# Substitutions in a nanobody against a Chryseobacterium four helix bundle protein

The target was a four helix bundle protein from Chryseobacterium.

Target sequence: MSRDCTELEAWMEGKKLVSLAYILTTSFPKKELSGLANQVRRIATSVPLNIAEGYERRTSKDDALQFLHTAQESLCELETKFCIALDQKYVSKVNFEMISKKIHLSKKLTSGFINYYKKTENEKFRTII

Starting nanobody (VHH), numbered sequentially along the chain: QVQLQESGGGLVQAGGSLRLSCTTSGFTRSIEFMSWFRQAPGEEREFVGAIDLEDGDTYYADSVKGRFTISRDNAKNTFYLQMNSLKTEDTAVYYCAAATFLNPDITKPSGYNYWGQGTQVTVSS

The two are predicted to dock like this:
Amino acid sequence: MSRDCTELEAWMEGKKLVSLAYILTTSFPKKELSGLANQVRRIATSVPLNIAEGYERRTSKDDALQFLHTAQESLCELETKFCIALDQKYVSKVNFEMISKKIHLSKKLTSGFINYYKKTENEKFRTII
Amino acid sequence: QVQLQESGGGLVQAGGSLRLSCTTSGFTRSIEFMSWFRQAPGEEREFVGAIDLEDGDTYYADSVKGRFTISRDNAKNTFYLQMNSLKTEDTAVYYCAAATFLNPDITKPSGYNYWGQGTQVTVSS
């Protein structure tokens, strides 16, 4: 029960990140529609997609972990792209602080998901021995 | 009817403190952000601070950081702006604003779809 709730929270928070990324990139210069804005939207979308795929493959812990690690990589890339947007002054300092906190929350929720599977994998190894 | 009502404005000496209140009613959608803005005569509305109602995180303009604090009382549907170490430059009409949608820049008035009528704060030297 609590495991399922944690997985749902990570997916829901990832979806909120997608909405925020679309909203915040609407203020980027028109020249960035096919550049940084597009890249931000694509990497943000990959977060909830990989979380959902990790959940769907939960009976194969190696497969689940692969997708969850990809979600973590996407979150790190998303943060970097917003740092770049801040440097270009495409996003305000206050809005950057806000999205950074939301990305950190998603990283925390996804890490909890990963750690659950790592704990179960370690317990399986010990049981065999 | 959706309503935002500010209260608590008044005259205060420089270095003093004042607490503004914003009471909300009539909302049918969840509020995403609550903000305080201020407007001095002849100036545009200036961002003061915001609270994200999902997680309680607060954000402040550099000019007020460390002196002003936003808080809430969910039981009373009320949001507060505690203003300490007030300066004559803080003299303005203070507005509370609510967004029931995400916006591209929480520091811009265009990001908020509901506004109070404002309360005057005057800081005398």

All structures and effects on binding described here were computed, and none was measured.

## CDR3 beside target Val94 and Asn95

In round 1, the substitution D105N in CDR3 was predicted to destabilize the complex. Binder Asp105 had rested against target Asn95 and formed a hydrogen bond with it, whereas the variant could not be placed reliably on the target. Asparagine keeps the size of aspartate but replaces one acceptor oxygen with a donor group, which suggested that the carboxylate itself mattered. The starting design remained the incumbent, the best design so far.

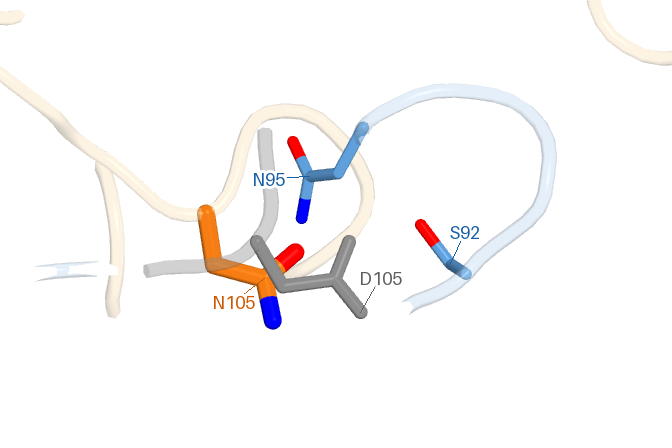
D105N is laid onto the earlier design's pose, with the old side chain in gray, the new one in orange, and target Ser92 and Asn95 in blue. Each close-up shows one of several predicted models, with close polar atoms joined by dashes; the discussion ignores those that don't recur across predictions.

Round 2 tested T107V, also in CDR3, and the predicted effect was positive. Binder Thr107 had lain against target Val94, and the valine touched both Val94 and Asn95. Exchanging a hydroxyl for a methyl group may have suited the nonpolar Val94, although the rest of the loop also adjusted: binder Asn103 took over from Leu102 against target Leu20, and binder Pro104 lost contact with target Ile23. The Val107 variant became the incumbent.

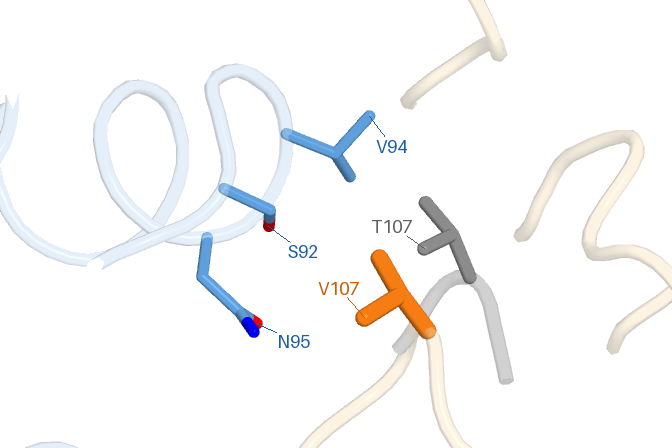
T107V is shown with target Ser92, Val94 and Asn95.

Round 3 combined D105M with the reversion V107T, giving what was expected to be a much weaker binder. No dependable binding geometry emerged. Methionine probably could not replace the hydrogen bond from binder Asp105 to target Asn95, but Val107, which had touched target Val94 and Asn95, changed too, so this round did not separate the two effects. Neither substitution was kept.

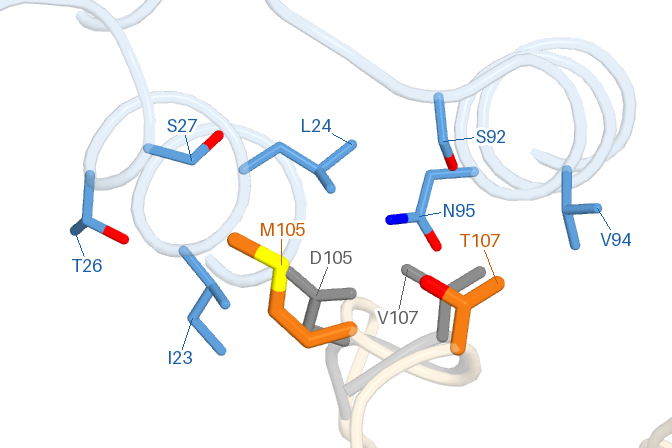
D105M and V107T appear with target residues including Ile23, Leu24, Val94 and Asn95.

## CDR2 and CDR3 along the target helices

In round 4, Y59W in CDR2 and N103I in CDR3 were together predicted to destabilize the complex severely. Binder Tyr59 had lain across target Glu97, Met98 and Lys101, while binder Asn103 had touched target Leu20 and hydrogen-bonded to the backbone of Lys16. An isoleucine side chain cannot make that bond, and tryptophan needs more room than tyrosine. Either could have contributed, but the variant's position on the target was uncertain. The incumbent stood.

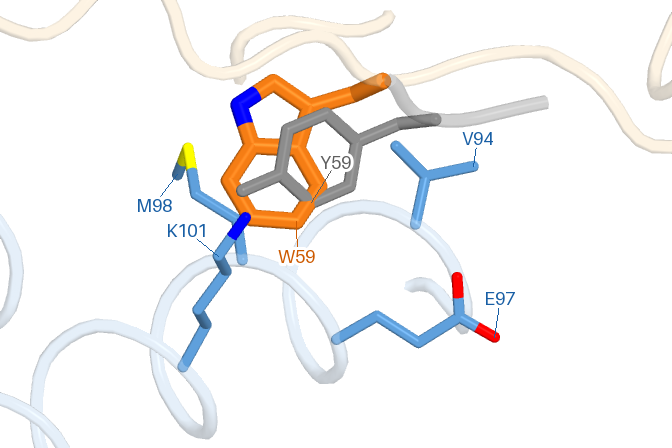
Y59W is shown with target Val94, Glu97, Met98 and Lys101.

Round 5 introduced D105T, with a strongly negative predicted effect. The incumbent's Asp105 had hydrogen-bonded to target Asn95, and the variant yielded no trustworthy model of the complex. Threonine can form hydrogen bonds too, but its neutral, branched side chain apparently could not stand in for a carboxylate. Asp105 was retained.

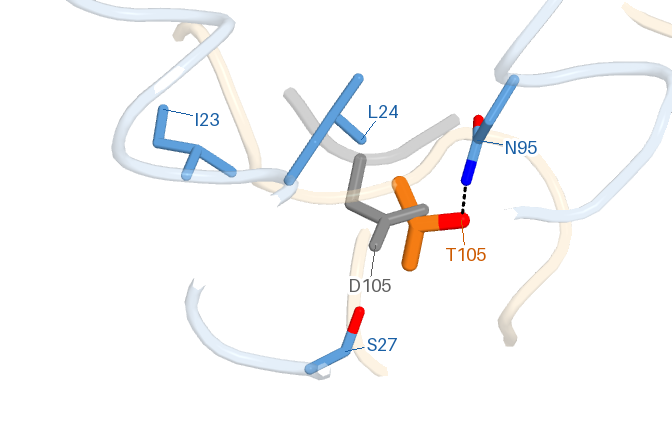
D105T is drawn beside target Ile23, Leu24, Ser27 and Asn95.

Round 6 paired D55E and Y59F in CDR2, and predicted binding was essentially unchanged. Binder Phe59 covered target Glu97, Met98 and Lys101 as tyrosine had, suggesting that the ring mattered more than its hydroxyl. Binder Asp55 had only grazed target Lys102, whereas the longer Glu55 reached target Leu105. Binder Asp57 also gained a salt bridge with target Lys101. These shifts brought no net advantage, and the pair was not carried forward.

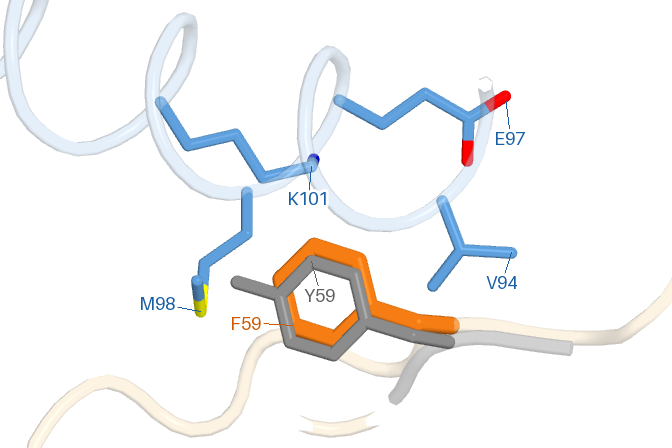
Y59F appears with target Val94, Glu97, Met98 and Lys101.

The round 7 variant, I106Y in CDR3, was expected to be a far weaker binder. Binder Ile106 had sat against a hydrophobic patch formed by target Val94 and Met98. Tyrosine's rigid, polar-tipped ring may have been too large for that site, although no reliable structure was available to show a clash. The substitution was dropped.

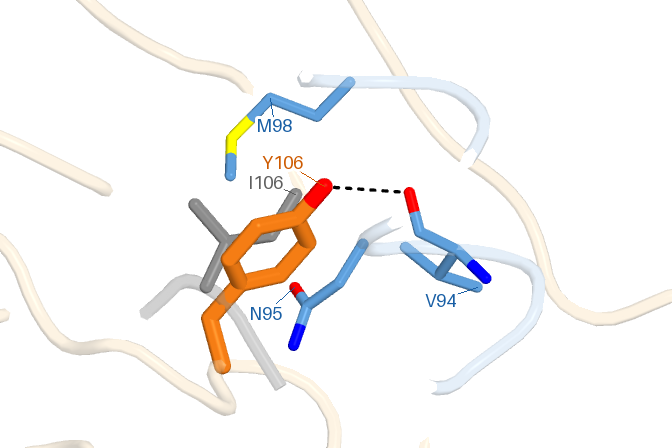
I106Y is shown with target Val94, Asn95 and Met98.

Round 8 combined N103R and I106L in CDR3 and was predicted to stabilize the complex greatly. Binder Arg103 gave up asparagine's hydrogen bond to the backbone of target Lys16, kept the contact with Leu20 and formed a salt bridge with Glu13. It also lay along target Lys16 and Lys102, where the added packing and the salt bridge plausibly offset the repulsion between like charges.

Binder Leu106 kept isoleucine's contacts with target Val94 and Met98 and made a backbone hydrogen bond to Asn95, while binder Asp105 gained a contact with target Leu24. Neither substitution was tested alone, so the gain belonged to the pair. Both joined Val107 in the new incumbent.

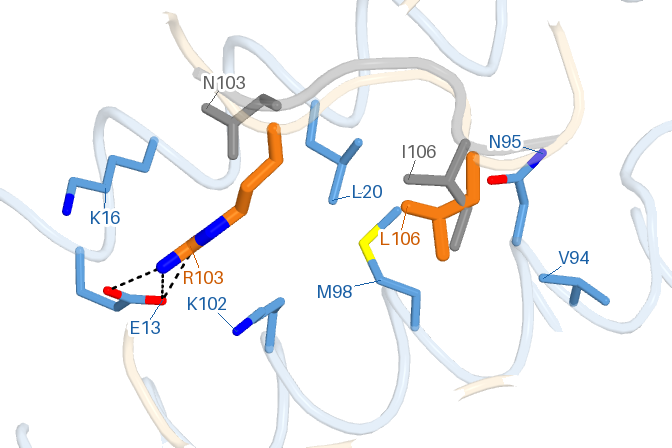
N103R and I106L are shown with target Glu13, Lys16, Leu20, Val94, Asn95, Met98 and Lys102.

In round 9, V107N had a large negative predicted effect. Binder Val107 had rested against target Ser92 and Val94, whereas Asn107 hydrogen-bonded to Ser92 and Asn95. Farther along the loop, binder Arg103 lost its salt bridge with target Glu13 and its contact with Lys16. New hydrogen bonds must repay the cost of stripping water from polar groups, and these apparently could not also make up for the lost packing and salt bridge. The incumbent was kept.

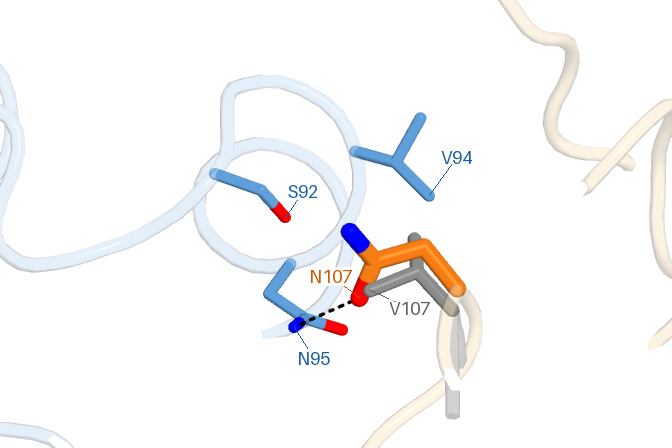
V107N appears beside target Ser92, Val94 and Asn95.

Round 10 tested Y59R with R103W, and the result was expected to be a much weaker binder. Its placement on the target was unresolved. Tryptophan could not reproduce the salt bridge from binder Arg103 to target Glu13, and arginine at binder position 59 would replace an aromatic ring with a positive charge near target Lys101. Both were plausible causes, and both substitutions were discarded.

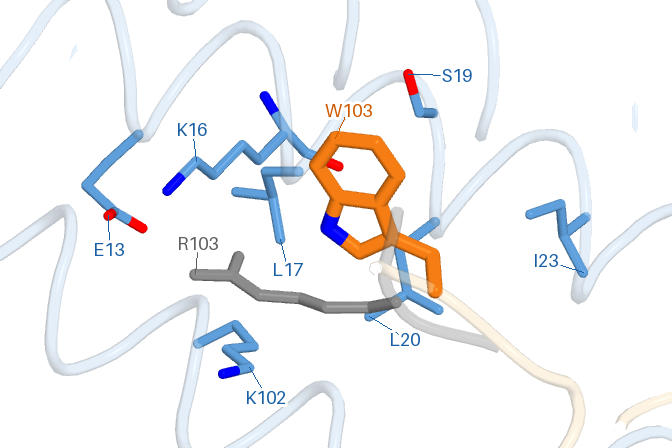
R103W is drawn with target residues including Glu13, Lys16, Leu20 and Lys102.

In round 11, Y59M alone was predicted to destabilize the complex substantially. The tyrosine had spanned target Glu97, Met98 and Lys101, and no convincing bound arrangement was found with methionine. Set beside the tolerated phenylalanine of round 6, this suggested that the site favored a flat aromatic ring over a flexible hydrophobic chain. Binder Tyr59 stayed.

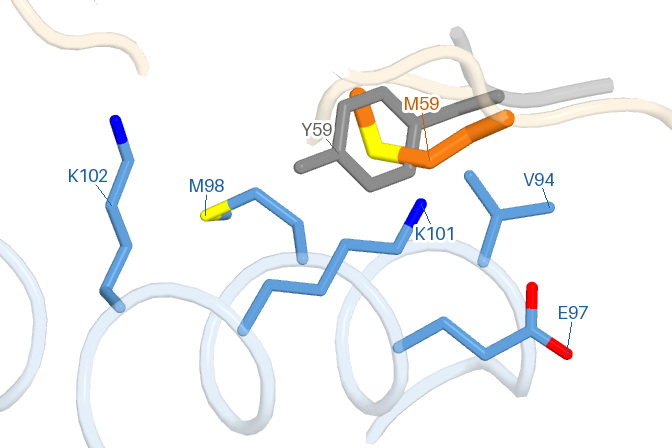
Y59M is shown with target Val94, Glu97, Met98, Lys101 and Lys102.

## CDR3 near target Leu24, Ser92 and Asn95

Round 12 introduced D105Y, whose predicted effect was strongly negative. In the incumbent, binder Asp105 touched target Leu24 and hydrogen-bonded to Asn95. The variant could not be positioned with confidence, perhaps because a bulky ring fitted poorly where a short side chain had linked two helices. It was not kept.

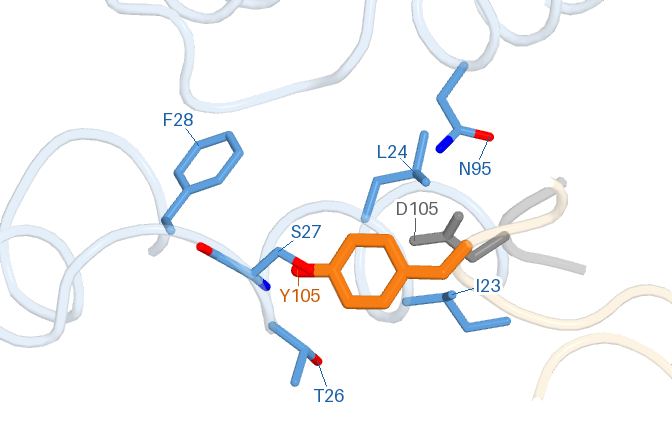
D105Y is laid onto the earlier design's pose, with target residues including Ile23, Leu24, Ser27 and Asn95.

The round 13 variant, D105S, was expected to be a far weaker binder. It too lacked a reliable bound structure. Serine is small, so excess bulk could not explain every loss at this position. More likely, it lacked the reach and charge with which aspartate had engaged target Leu24 and Asn95. The incumbent was unchanged.

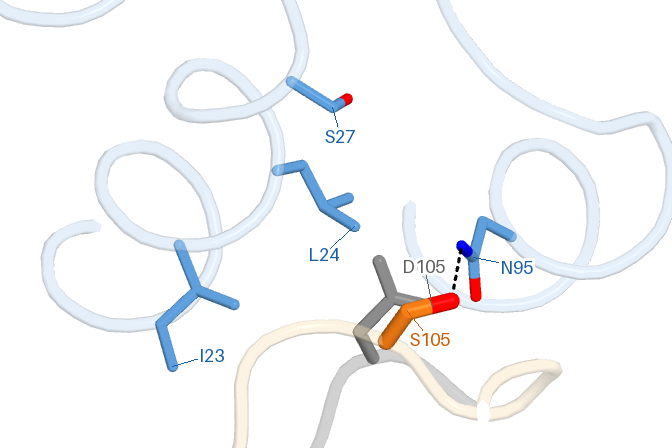
D105S appears with target Ile23, Leu24, Ser27 and Asn95.

Round 14 tested the reversion V107T, which was predicted to stabilize the complex. Valine had rested against target Ser92 and Val94, whereas threonine only brushed Ser92, Val94 and Asn95. Elsewhere, binder Leu102 gained a contact with target Ile23.

The lighter contacts at position 107 did not by themselves explain the gain, and round 2 had favored the opposite exchange. Arg103 and Leu106 had entered the binder since then, so the preference at 107 evidently depended on the rest of the loop. The Thr107 variant became the incumbent.

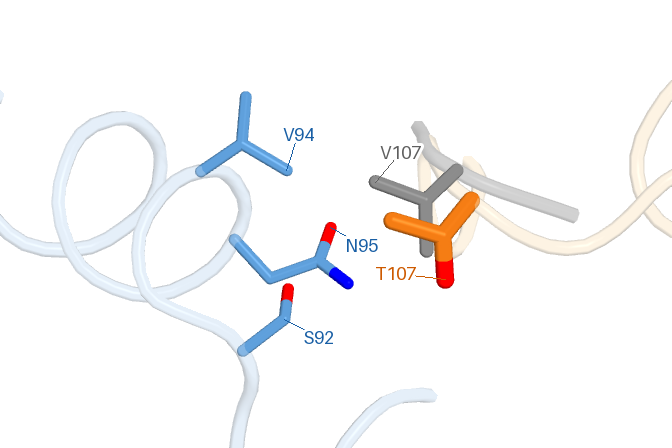
V107T is shown with target Ser92, Val94 and Asn95.

In round 15, D105M had a large negative predicted effect. Binder Asp105 had still contacted target Leu24 and Asn95, and the methionine variant gave no credible binding geometry. Unlike round 3, this round isolated the substitution, suggesting that a nonpolar chain could not replace the polar interaction, even beside a leucine. Methionine was rejected.

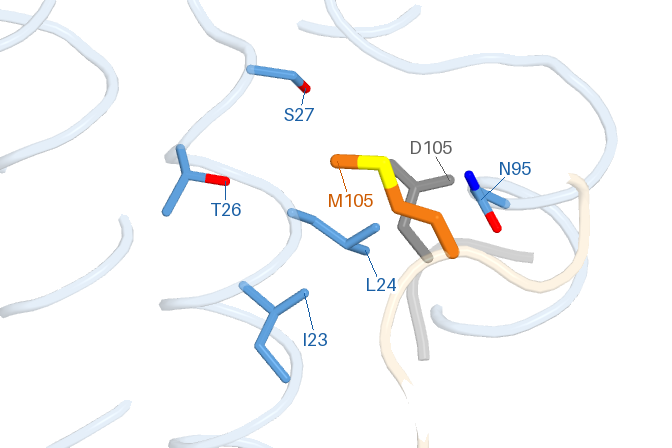
D105M is drawn with target Ile23, Leu24, Thr26, Ser27 and Asn95.

Round 16 repeated D105Y, now alongside Thr107, and it was again predicted to destabilize the complex severely. The aspartate that had touched target Leu24 and bonded to Asn95 was gone, and the variant's placement was again uncertain. The change at binder position 107 had not made tyrosine acceptable, and the incumbent stood.

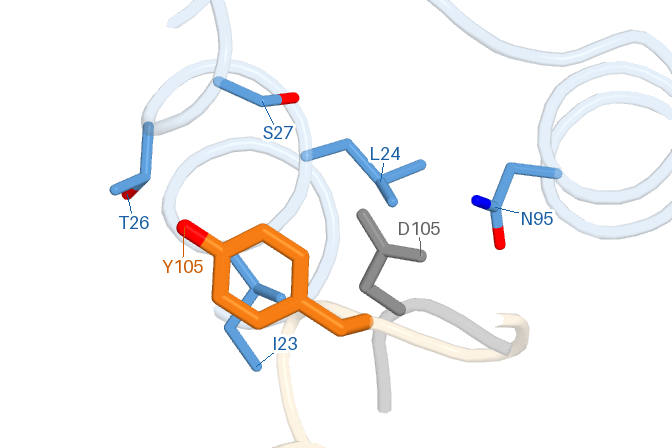
D105Y appears with target Ile23, Leu24, Thr26, Ser27 and Asn95.

## The interface as a whole

The best design was the incumbent from round 14. It differed from the start only by N103R and I106L, was expected to be a much stronger binder, and had a confidently predicted interface.

Final sequence: QVQLQESGGGLVQAGGSLRLSCTTSGFTRSIEFMSWFRQAPGEEREFVGAIDLEDGDTYYADSVKGRFTISRDNAKNTFYLQMNSLKTEDTAVYYCAAATFLRPDLTKPSGYNYWGQGTQVTVSS

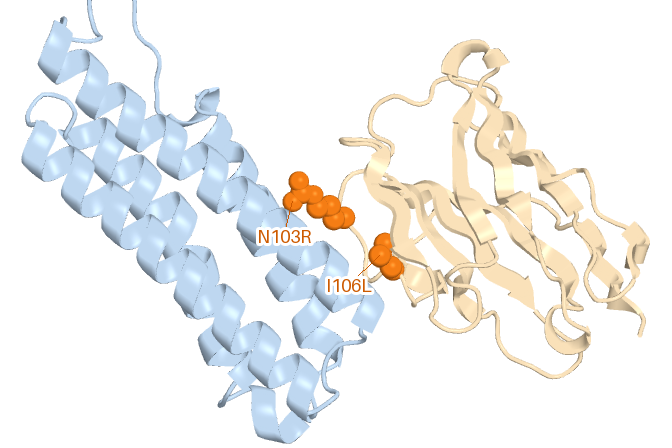
The whole final complex is shown with the target in pale blue, the binder in pale orange, and the side chains that differ from the start as orange spheres.

The predictions favored a binder that covered the hydrophobic surface of two target helices. On one, target Val94 and Met98 were met by binder Tyr59 and Leu106, with Phe47 against Val94 and Phe33 against Met98. On the other, binder Leu102 touched target Ile23, and Arg103 lay along target Leu20 while pairing with Glu13. Acidic binder residues complemented the surrounding target lysines: Asp52, Glu54 and Asp55 paired with Lys102, Glu54 also with Lys16, Asp57 with Lys101, and Asp62 with Lys93. Most of these pairings were never probed by substitution.

The clearest predicted preference was for aspartate at binder position 105, hydrogen-bonded to target Asn95, since asparagine, threonine, serine, methionine and tyrosine all fared worse. The predictions also favored tyrosine or phenylalanine at 59, arginine at 103 together with leucine at 106, and a small beta-branched residue at 107, where threonine was preferred once that pair was present. They argued against methionine at 59, tyrosine at 106, asparagine at 107, and every tested way of removing the carboxylate at 105.